The target was a bacterial protein containing a type IV restriction endonuclease Mrr domain, shown here possibly as a single domain: MLEVDGPINKIKLVCNRFQIVERQLSKRHDNRETLKIEDEYDVQDLFHSLLKIFFNDIRPEEWTPSYAGGSSRMDFILKNEKIVVETKKTRHGLKDIRLGEELIIDIEKYKNHPDCKTLFCFVYNPDGLLDNPSAIENDLTRQEEGIDVIVLVTPK

The starting design was a 65-residue minibinder: SDELIDKNYKSIKRLIKARRANRGYEDEEDEDEEDEEEVGGGAAAVAAALAEARPQILYLLSNNQ

Predicted complex (target, then binder):
């Protein structure tokens, strides 16, 4: 089995392998039904499943609406590690500046969360919709007051 | 091989369905038809699905081209 030091590196391994795994699950013989990753909820489902081999206590994050009628997304927390995981999938309408704005909102949301020491934002970008994925990672990956933030975009 | 690909797909799909059933979230209607099974609820069903899927997940993550 893969031996990976530390929870962040385990999460990064899954992120870096995510597209390869998704492609293997989407290529079945004779047009049989496949696992399709169409939106961020599909990303969340597969990502959660892959993380289960490394982490024993993955809990859904309770809803904290940004405004009345807030986000409909489901997130999760690695409870023992105090890592909140947010997943995004790029699409037309969620790329570049708009993606950065959503990530900043998530950072502000979790700065006040008592169980969150690390916010890990996984951005799945299979269609190459970002002009500069590394810039988004570098701009937003940082230590802030009371929280460590990691943004990882795969593939690049 | 086709048999391995199908096994990977089915085990992961069952794990996802067991998780959704255990949480009770209204995420989306799942209209996929699996064989003649049904997803049981609760943490035991998730644990069973995980045990079945674990070797497939390890295979998929190991990067054995």
């Amino acid at each position: 089995m893969l031996e990976v030091d530390g929870p962040i590196n385990k999460i990064k391994l899954v992120c870096n392998r995510f597209q390869i795994v998704e492609r293997q699950l989407s290529k079945r013989h004779d047009n049989r039904e496949t696992l399709k990753i169409e939106d961020e909820y599909d990303v969340q489902d597969l990502f959660h499943s892959l993380l289960k081999i490394f982490f024993n206590d993955i809990r859904p994050e309770e809803w904290t609406p940004s405004y009345a009628g807030g986000s409909s997304r489901m997130d999760f927390i690695l409870k023992n590690e105090k890592i909140v995981v947010e997943t995004k999938k790029t699409r037309h309408g969620l790329k570049d500046i708009r993606l950065g704005e959503e990530l900043i909102i998530d950072i502000e949301k979790y700065k006040n969360h008592p169980d969150c020491k690390t916010l890990f934002c996984f951005v799945y970008n299979p269609d190459g919709l970002l002009d500069n994925p590394s810039a988004i990672e570098n701009d937003l990956t940082r230590q802030e007051e009371g929280i460590d933030v990691i943004v990882l975009v795969t593939p690049k | 091989s086709d048999e391995l690909i199908d096994k990977n797909y089915k085990s992961i799909k069952r794990l996802i369905k067991a998780r959704r059933a255990n949480r009770g979230y209204e995420d989306e209607e799942d209209e996929d038809e699996e064989d003649e099974e049904e997803v049981g609820g609760g943490a035991a069903a998730v644990a069973a699905a995980l045990a079945e899927a674990r070797p497939q997940i390890l295979y998929l993550l190991s990067n054995n081209q």

The binder met the target with two helices and part of the intervening loop. The site combined a helical surface of nonpolar residues (Val14, Val21, Leu25, Leu50, Ile53) and polar ones (Asp45, His48, Lys52) with a neighboring loop bearing Arg28, His29 and Arg32. All structures and binding outcomes here came from computational prediction, not measurement. Each step mutated the best design so far, the incumbent, and was compared with it.

## Step 1: Positions 6 and 19

Mutating aspartate 6 to glutamate and arginine 19 to lysine was strongly disfavored by the calculation. Asp6 had formed salt bridges with target Arg28 and Arg32, while Arg19 had paired with target Asp45 and hydrogen-bonded to His48. Both mutations preserved charge but altered reach. The variant could not be placed reliably, and neither mutation could be singled out.

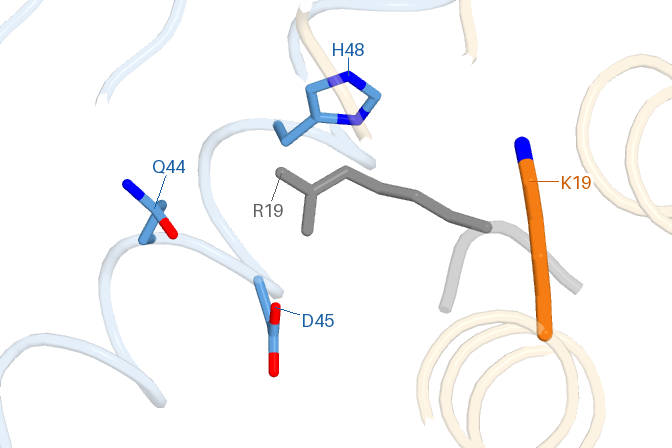
Arginine 19 to lysine, overlaid on the earlier pose near target Asp45 and His48, with the old side chain gray, the new one orange and target residues blue. Dashes in these pictures mark polar contacts in a single prediction; the text goes by what most predictions agree on, which may be fewer bonds.

## Step 2: Position 61

Changing leucine 61 to glutamate was predicted to diminish binding sharply. Leu61, in the second helix, had nestled among target Leu2, Val14, Arg17 and Ile53. No dependable pose emerged, plausibly because a carboxylate is costly to bury in such mostly nonpolar surroundings.

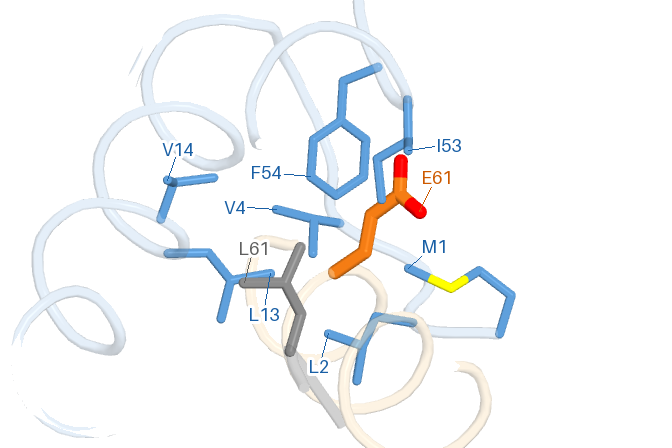
Leucine 61 to glutamate, overlaid on the earlier pose near target Leu2, Val14 and Ile53.

## Step 3: Position 57

With isoleucine 57 changed to leucine, the design was expected to be a weaker binder. Ile57 had rested against target Leu50 and Ile53. Leucine is similarly large and hydrophobic but branches farther from the backbone, so shape may have mattered, although the variant's placement was too uncertain to show how.

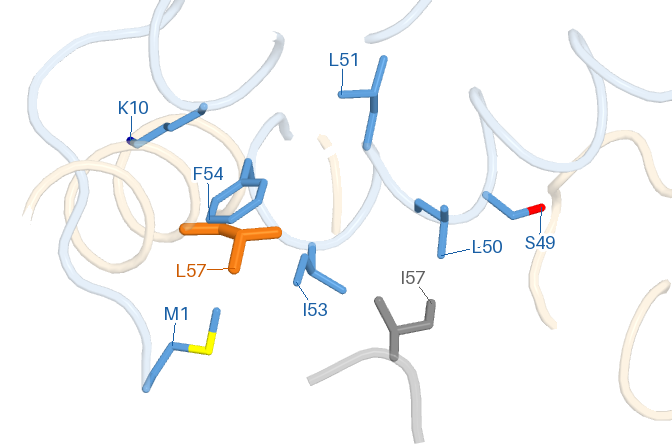
Isoleucine 57 to leucine, overlaid on the earlier pose near target Leu50 and Ile53.

## Step 4: Position 20

The mutation of arginine 20 to glutamate was heavily disfavored by the calculation. Arg20 had made a salt bridge with target Asp45. Reversing its charge probably turned attraction into repulsion, and no convincing complex was found.

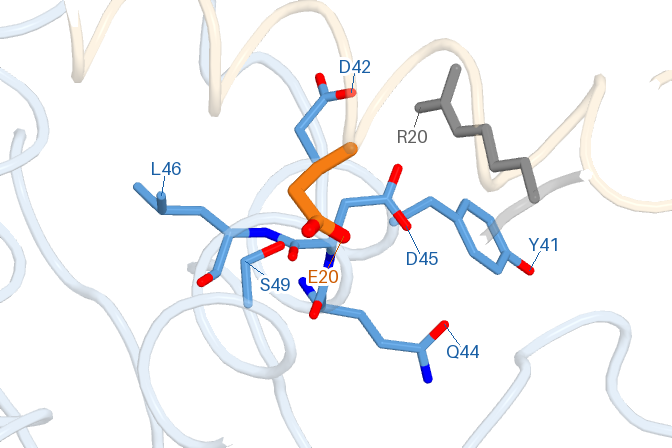
Arginine 20 to glutamate, overlaid on the earlier pose near target Asp42 and Asp45.

## Step 5: Positions 9 and 25

Together, tyrosine 9 to tryptophan and tyrosine 25 to aspartate were predicted to diminish binding. Tyr9 had lain against target Arg28, Glu33, Thr34 and Leu35, and the loop residue Tyr25 against target Pro60 and Met74. Either crowding by tryptophan or the loss of the loop's aromatic ring could have been responsible; the pose was unresolved.

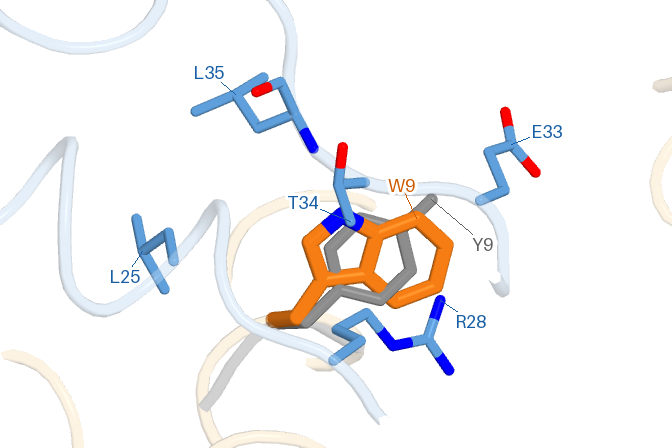
Tyrosine 9 to tryptophan, with target Arg28, Glu33, Thr34 and Leu35.

## Step 6: Position 19

Changing arginine 19 to glutamate was predicted to boost binding, and the variant became the incumbent. Glu19 gave up the link to target Asp45, stayed against His48 and formed a salt bridge with Lys52. Binder Arg23 now paired with Asp45, and binder Tyr25 met target Arg73, although binder Arg20 also came close to that like charge. The reversal probably paid because Glu19 found a new partner while a neighbor took over the old one.

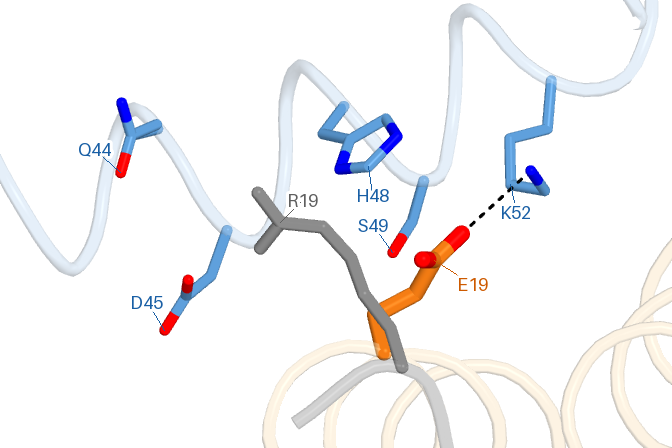
Arginine 19 to glutamate, with target Asp45, His48 and Lys52.

## Step 7: Position 6

A much weaker binder was expected from aspartate 6 to tyrosine. The salt bridges to target Arg28 and Arg32 vanished, leaving the ring merely leaning on Arg32. The pose shifted, with binder Tyr9 losing target Arg28 and binder Ile16 losing target Leu35. The acid had apparently helped hold the first helix in position.

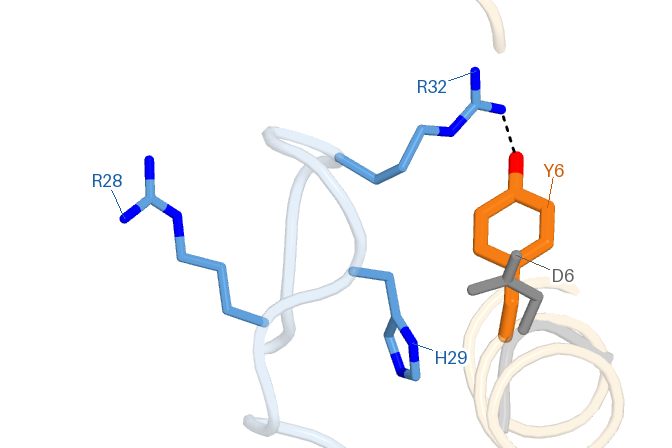
Aspartate 6 to tyrosine, with target Arg28, His29 and Arg32.

## Step 8: Positions 57, 61 and 65

The calculation strongly disfavored the combination of isoleucine 57 to glycine, leucine 61 to histidine and glutamine 65 to asparagine. Gln65 had only grazed target Gln24, whereas Ile57 and Leu61 had covered the nonpolar patch around target Ile53. Removing one side chain there and making the other more polar was the likelier cause, but no trustworthy pose was available to confirm it.

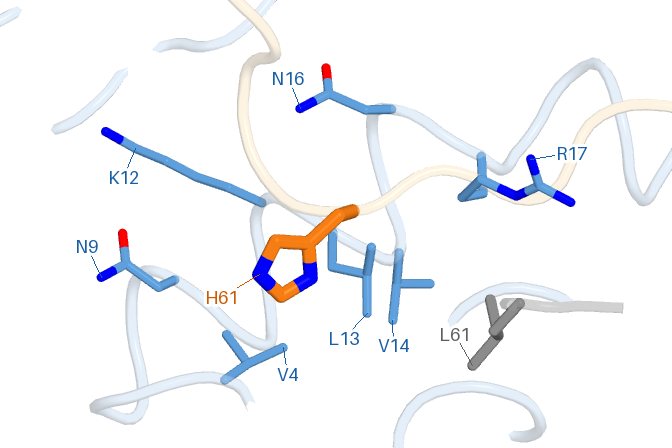
Leucine 61 to histidine, overlaid on the earlier pose near target Leu13, Val14 and Arg17.

## Step 9: Positions 20, 61 and 65

Arginine 20 to lysine, leucine 61 to glycine and glutamine 65 to tyrosine were jointly predicted to diminish binding greatly. Lysine kept the charge that had paired with target Asp45, and position 65 was peripheral. Glycine, however, removed the side chain that had reached target Leu2, Val14 and Phe54, and it tends to destabilize helices. That made it the main suspect, though the binding mode remained undetermined.

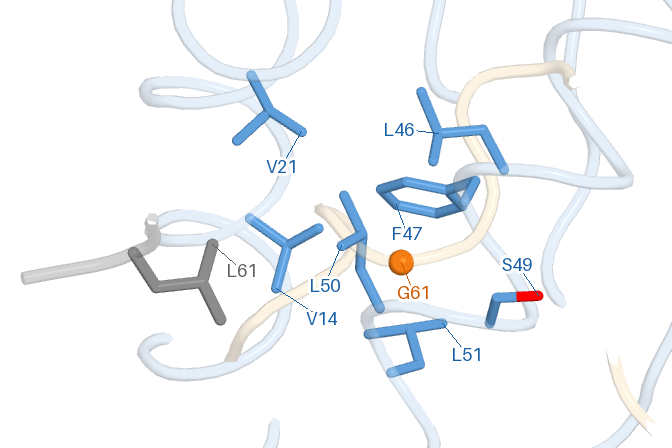
Leucine 61 to glycine, overlaid on the earlier pose near target Val14, Val21 and Leu50.

## Step 10: Positions 6 and 8

Aspartate 6 to glutamate with asparagine 8 to glutamine was favored by the calculation, and both were carried forward. Glu6 retained the salt bridges to target Arg28 and Arg32. Where Asn8 had scarcely reached target Leu25, the longer Gln8 hydrogen-bonded to Gln24. Binder Tyr9 traded its packing against target Glu33 for a hydrogen bond to that residue's backbone, and binder Leu58 gained target Leu2. Glu6's presence here cast suspicion on Lys19 in step 1, although the backgrounds differed.

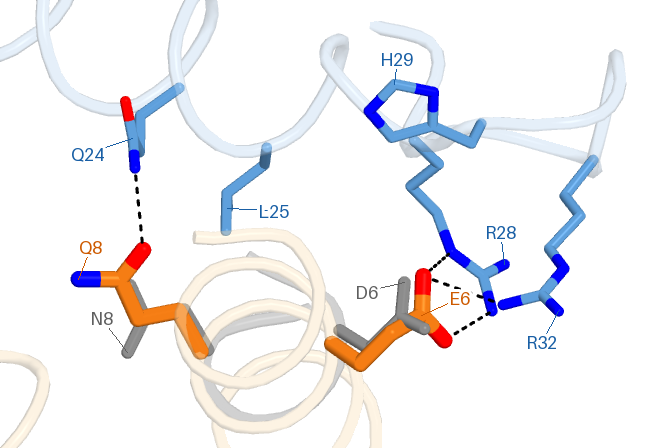
Aspartate 6 to glutamate and asparagine 8 to glutamine, with target Gln24, Leu25, Arg28 and Arg32.

## Step 11: Positions 12, 23 and 63

The variant carrying isoleucine 12 to threonine, arginine 23 to methionine and asparagine 63 to histidine was expected to be a far weaker binder. Ile12 had touched target Leu25, Arg23 had engaged target Asp45 and His48, and Asn63 had shared a backbone hydrogen bond with target Arg17. With separate regions altered and no reliable placement, the loss could not be assigned.

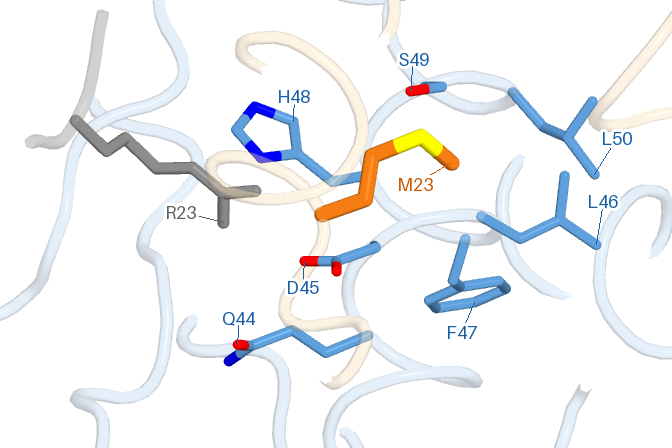
Arginine 23 to methionine, overlaid on the earlier pose near target Asp45 and His48.

## Step 12: Positions 19 and 23

Binding was predicted to diminish steeply with glutamate 19 to histidine and arginine 23 to asparagine. The original residues had formed salt bridges with target Lys52 and Asp45, respectively. Their polar, largely uncharged replacements probably gave up these pairings with little in return, though the model settled on no clear pose.

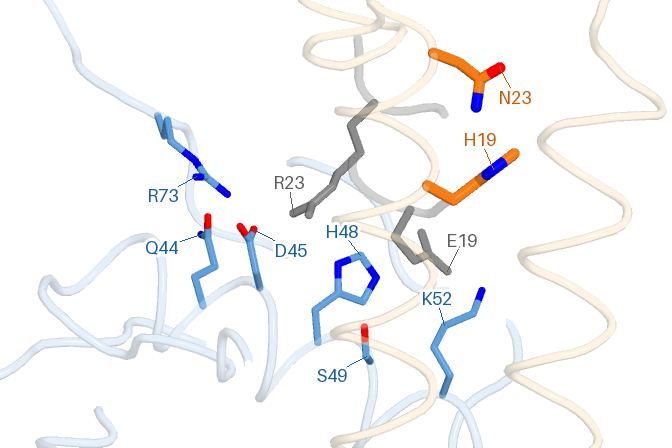
Glutamate 19 to histidine and arginine 23 to asparagine, overlaid on the earlier pose near target Asp45, His48 and Lys52.

## Step 13: Positions 2, 19 and 23

Aspartate 2 to tyrosine, glutamate 19 to leucine and arginine 23 to methionine were together predicted to boost binding, giving a new incumbent. Tyr2 stayed against target His29 without the former hydrogen bond. Leu19 settled against target His48, Ser49 and Lys52, while Met23 reached His48, Arg59, Pro60 and Phe76 and removed a like charge from beside target Arg73.

The salt bridges surrendered in step 12 were lost again, but this time nonpolar contact appeared to compensate. No mutation earned individual credit. Met23 had also featured in step 11, so either the other mutations had caused that loss or methionine needed its new companions.

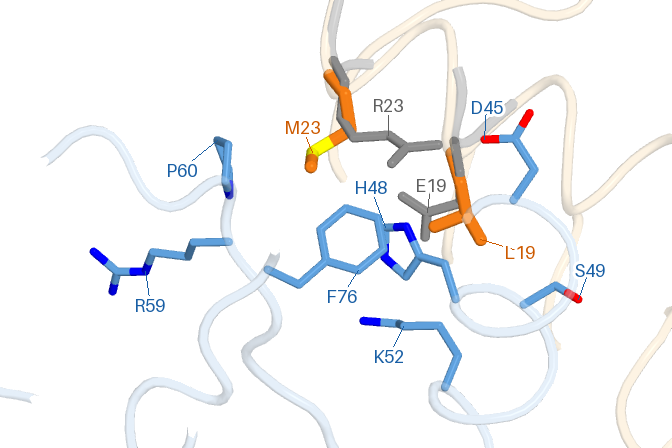
Glutamate 19 to leucine and arginine 23 to methionine, with target His48, Lys52, Pro60 and Phe76.

## Step 14: Positions 6 and 43

Glutamate 6 to aspartate with alanine 43 to proline left predicted binding essentially unchanged, and the incumbent stood. Asp6 still paired with target Arg28 and Arg32 but no longer touched His29, while binder Tyr9 regained its packing against target Glu33. Neither residue at position 43 made lasting contact with the target. Charge seemed more important than length at position 6.

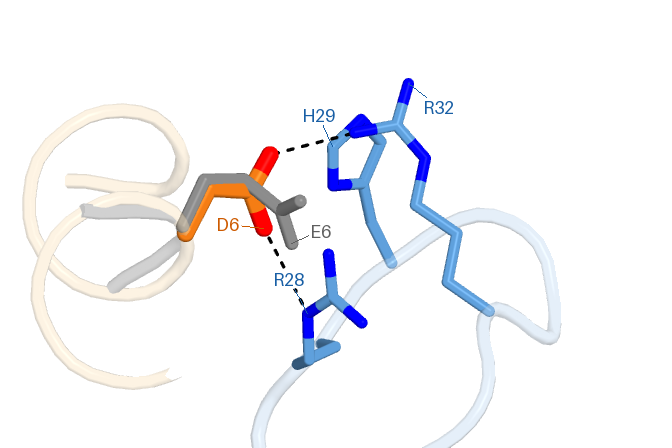
Glutamate 6 to aspartate, with target Arg28, His29 and Arg32.

## Step 15: Positions 6, 50 and 61

Combining glutamate 6 to histidine, leucine 50 to isoleucine and leucine 61 to asparagine was strongly disfavored by the calculation. The mutations removed the acid facing target Arg28 and Arg32, reshaped the side chain beside target Lys52, and put an amide where leucine had met target Val14 and Phe54. No credible pose resulted. Earlier steps implicated positions 6 and 61, but their shares were unknown.

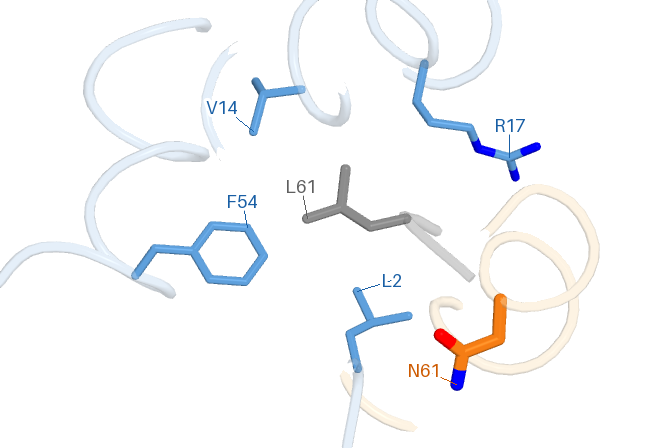
Leucine 61 to asparagine, overlaid on the earlier pose near target Leu2, Val14, Arg17 and Phe54.

## Step 16: Positions 32 and 60

With aspartate 32 to serine and leucine 60 to phenylalanine, the design was expected to be a much weaker binder. Asp32, in the loop, had made no persistent target contact. Leu60 had fitted against target Val21 and Gln24, with a backbone hydrogen bond to Arg17. The bulkier ring may have crowded that spot, but the pose was uncertain and a loop effect could not be excluded.

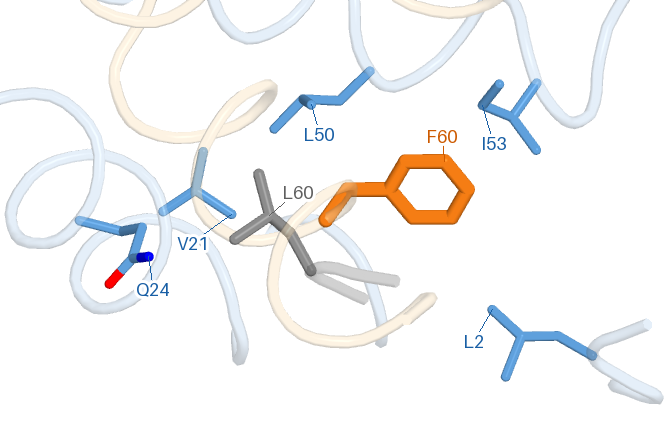
Leucine 60 to phenylalanine, overlaid on the earlier pose near target Val21, Gln24 and Leu50.

## The resulting design

The best design was the one from step 13: SYELIEKQYKSIKRLIKALRANMGYEDEEDEDEEDEEEVGGGAAAVAAALAEARPQILYLLSNNQ

It differed from the start by Tyr2, Glu6, Gln8, Leu19 and Met23, all in the first helix. It was expected to be a far stronger binder than the starting design, and its interface was modelled with confidence.

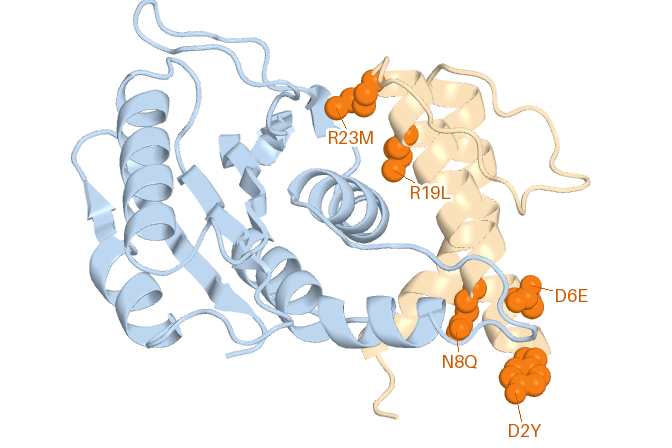
The final complex, with the target pale blue, the binder pale orange and side chains differing from the start as orange spheres.

## What the predictions favored

On the binder's second helix, the predictions favored aliphatic side chains against the target patch around Val14, Leu50, Ile53 and Phe54. Every variant replacing binder Leu61 with a charged, polar or glycine residue was disfavored. Shape seemed to count too: isoleucine was preferred to leucine at 57 and, less certainly, leucine to phenylalanine at 60.

On the first helix, they favored either acid at 6, facing target Arg28 and Arg32, and arginine at 20, facing target Asp45. Tyrosine at 6 and glutamate at 20 were each strongly disfavored alone. Binder Tyr9, Ile12 and Ile16 supplied the packing between these charges, and Gln8 added a hydrogen bond to target Gln24, though none was tested separately.

Around target His48, the calculation preferred glutamate to arginine at 19, and then nonpolar Leu19 and Met23, introduced alongside Tyr2. What it disfavored there was exchanging the salt bridges for the polar pair His19 and Asn23.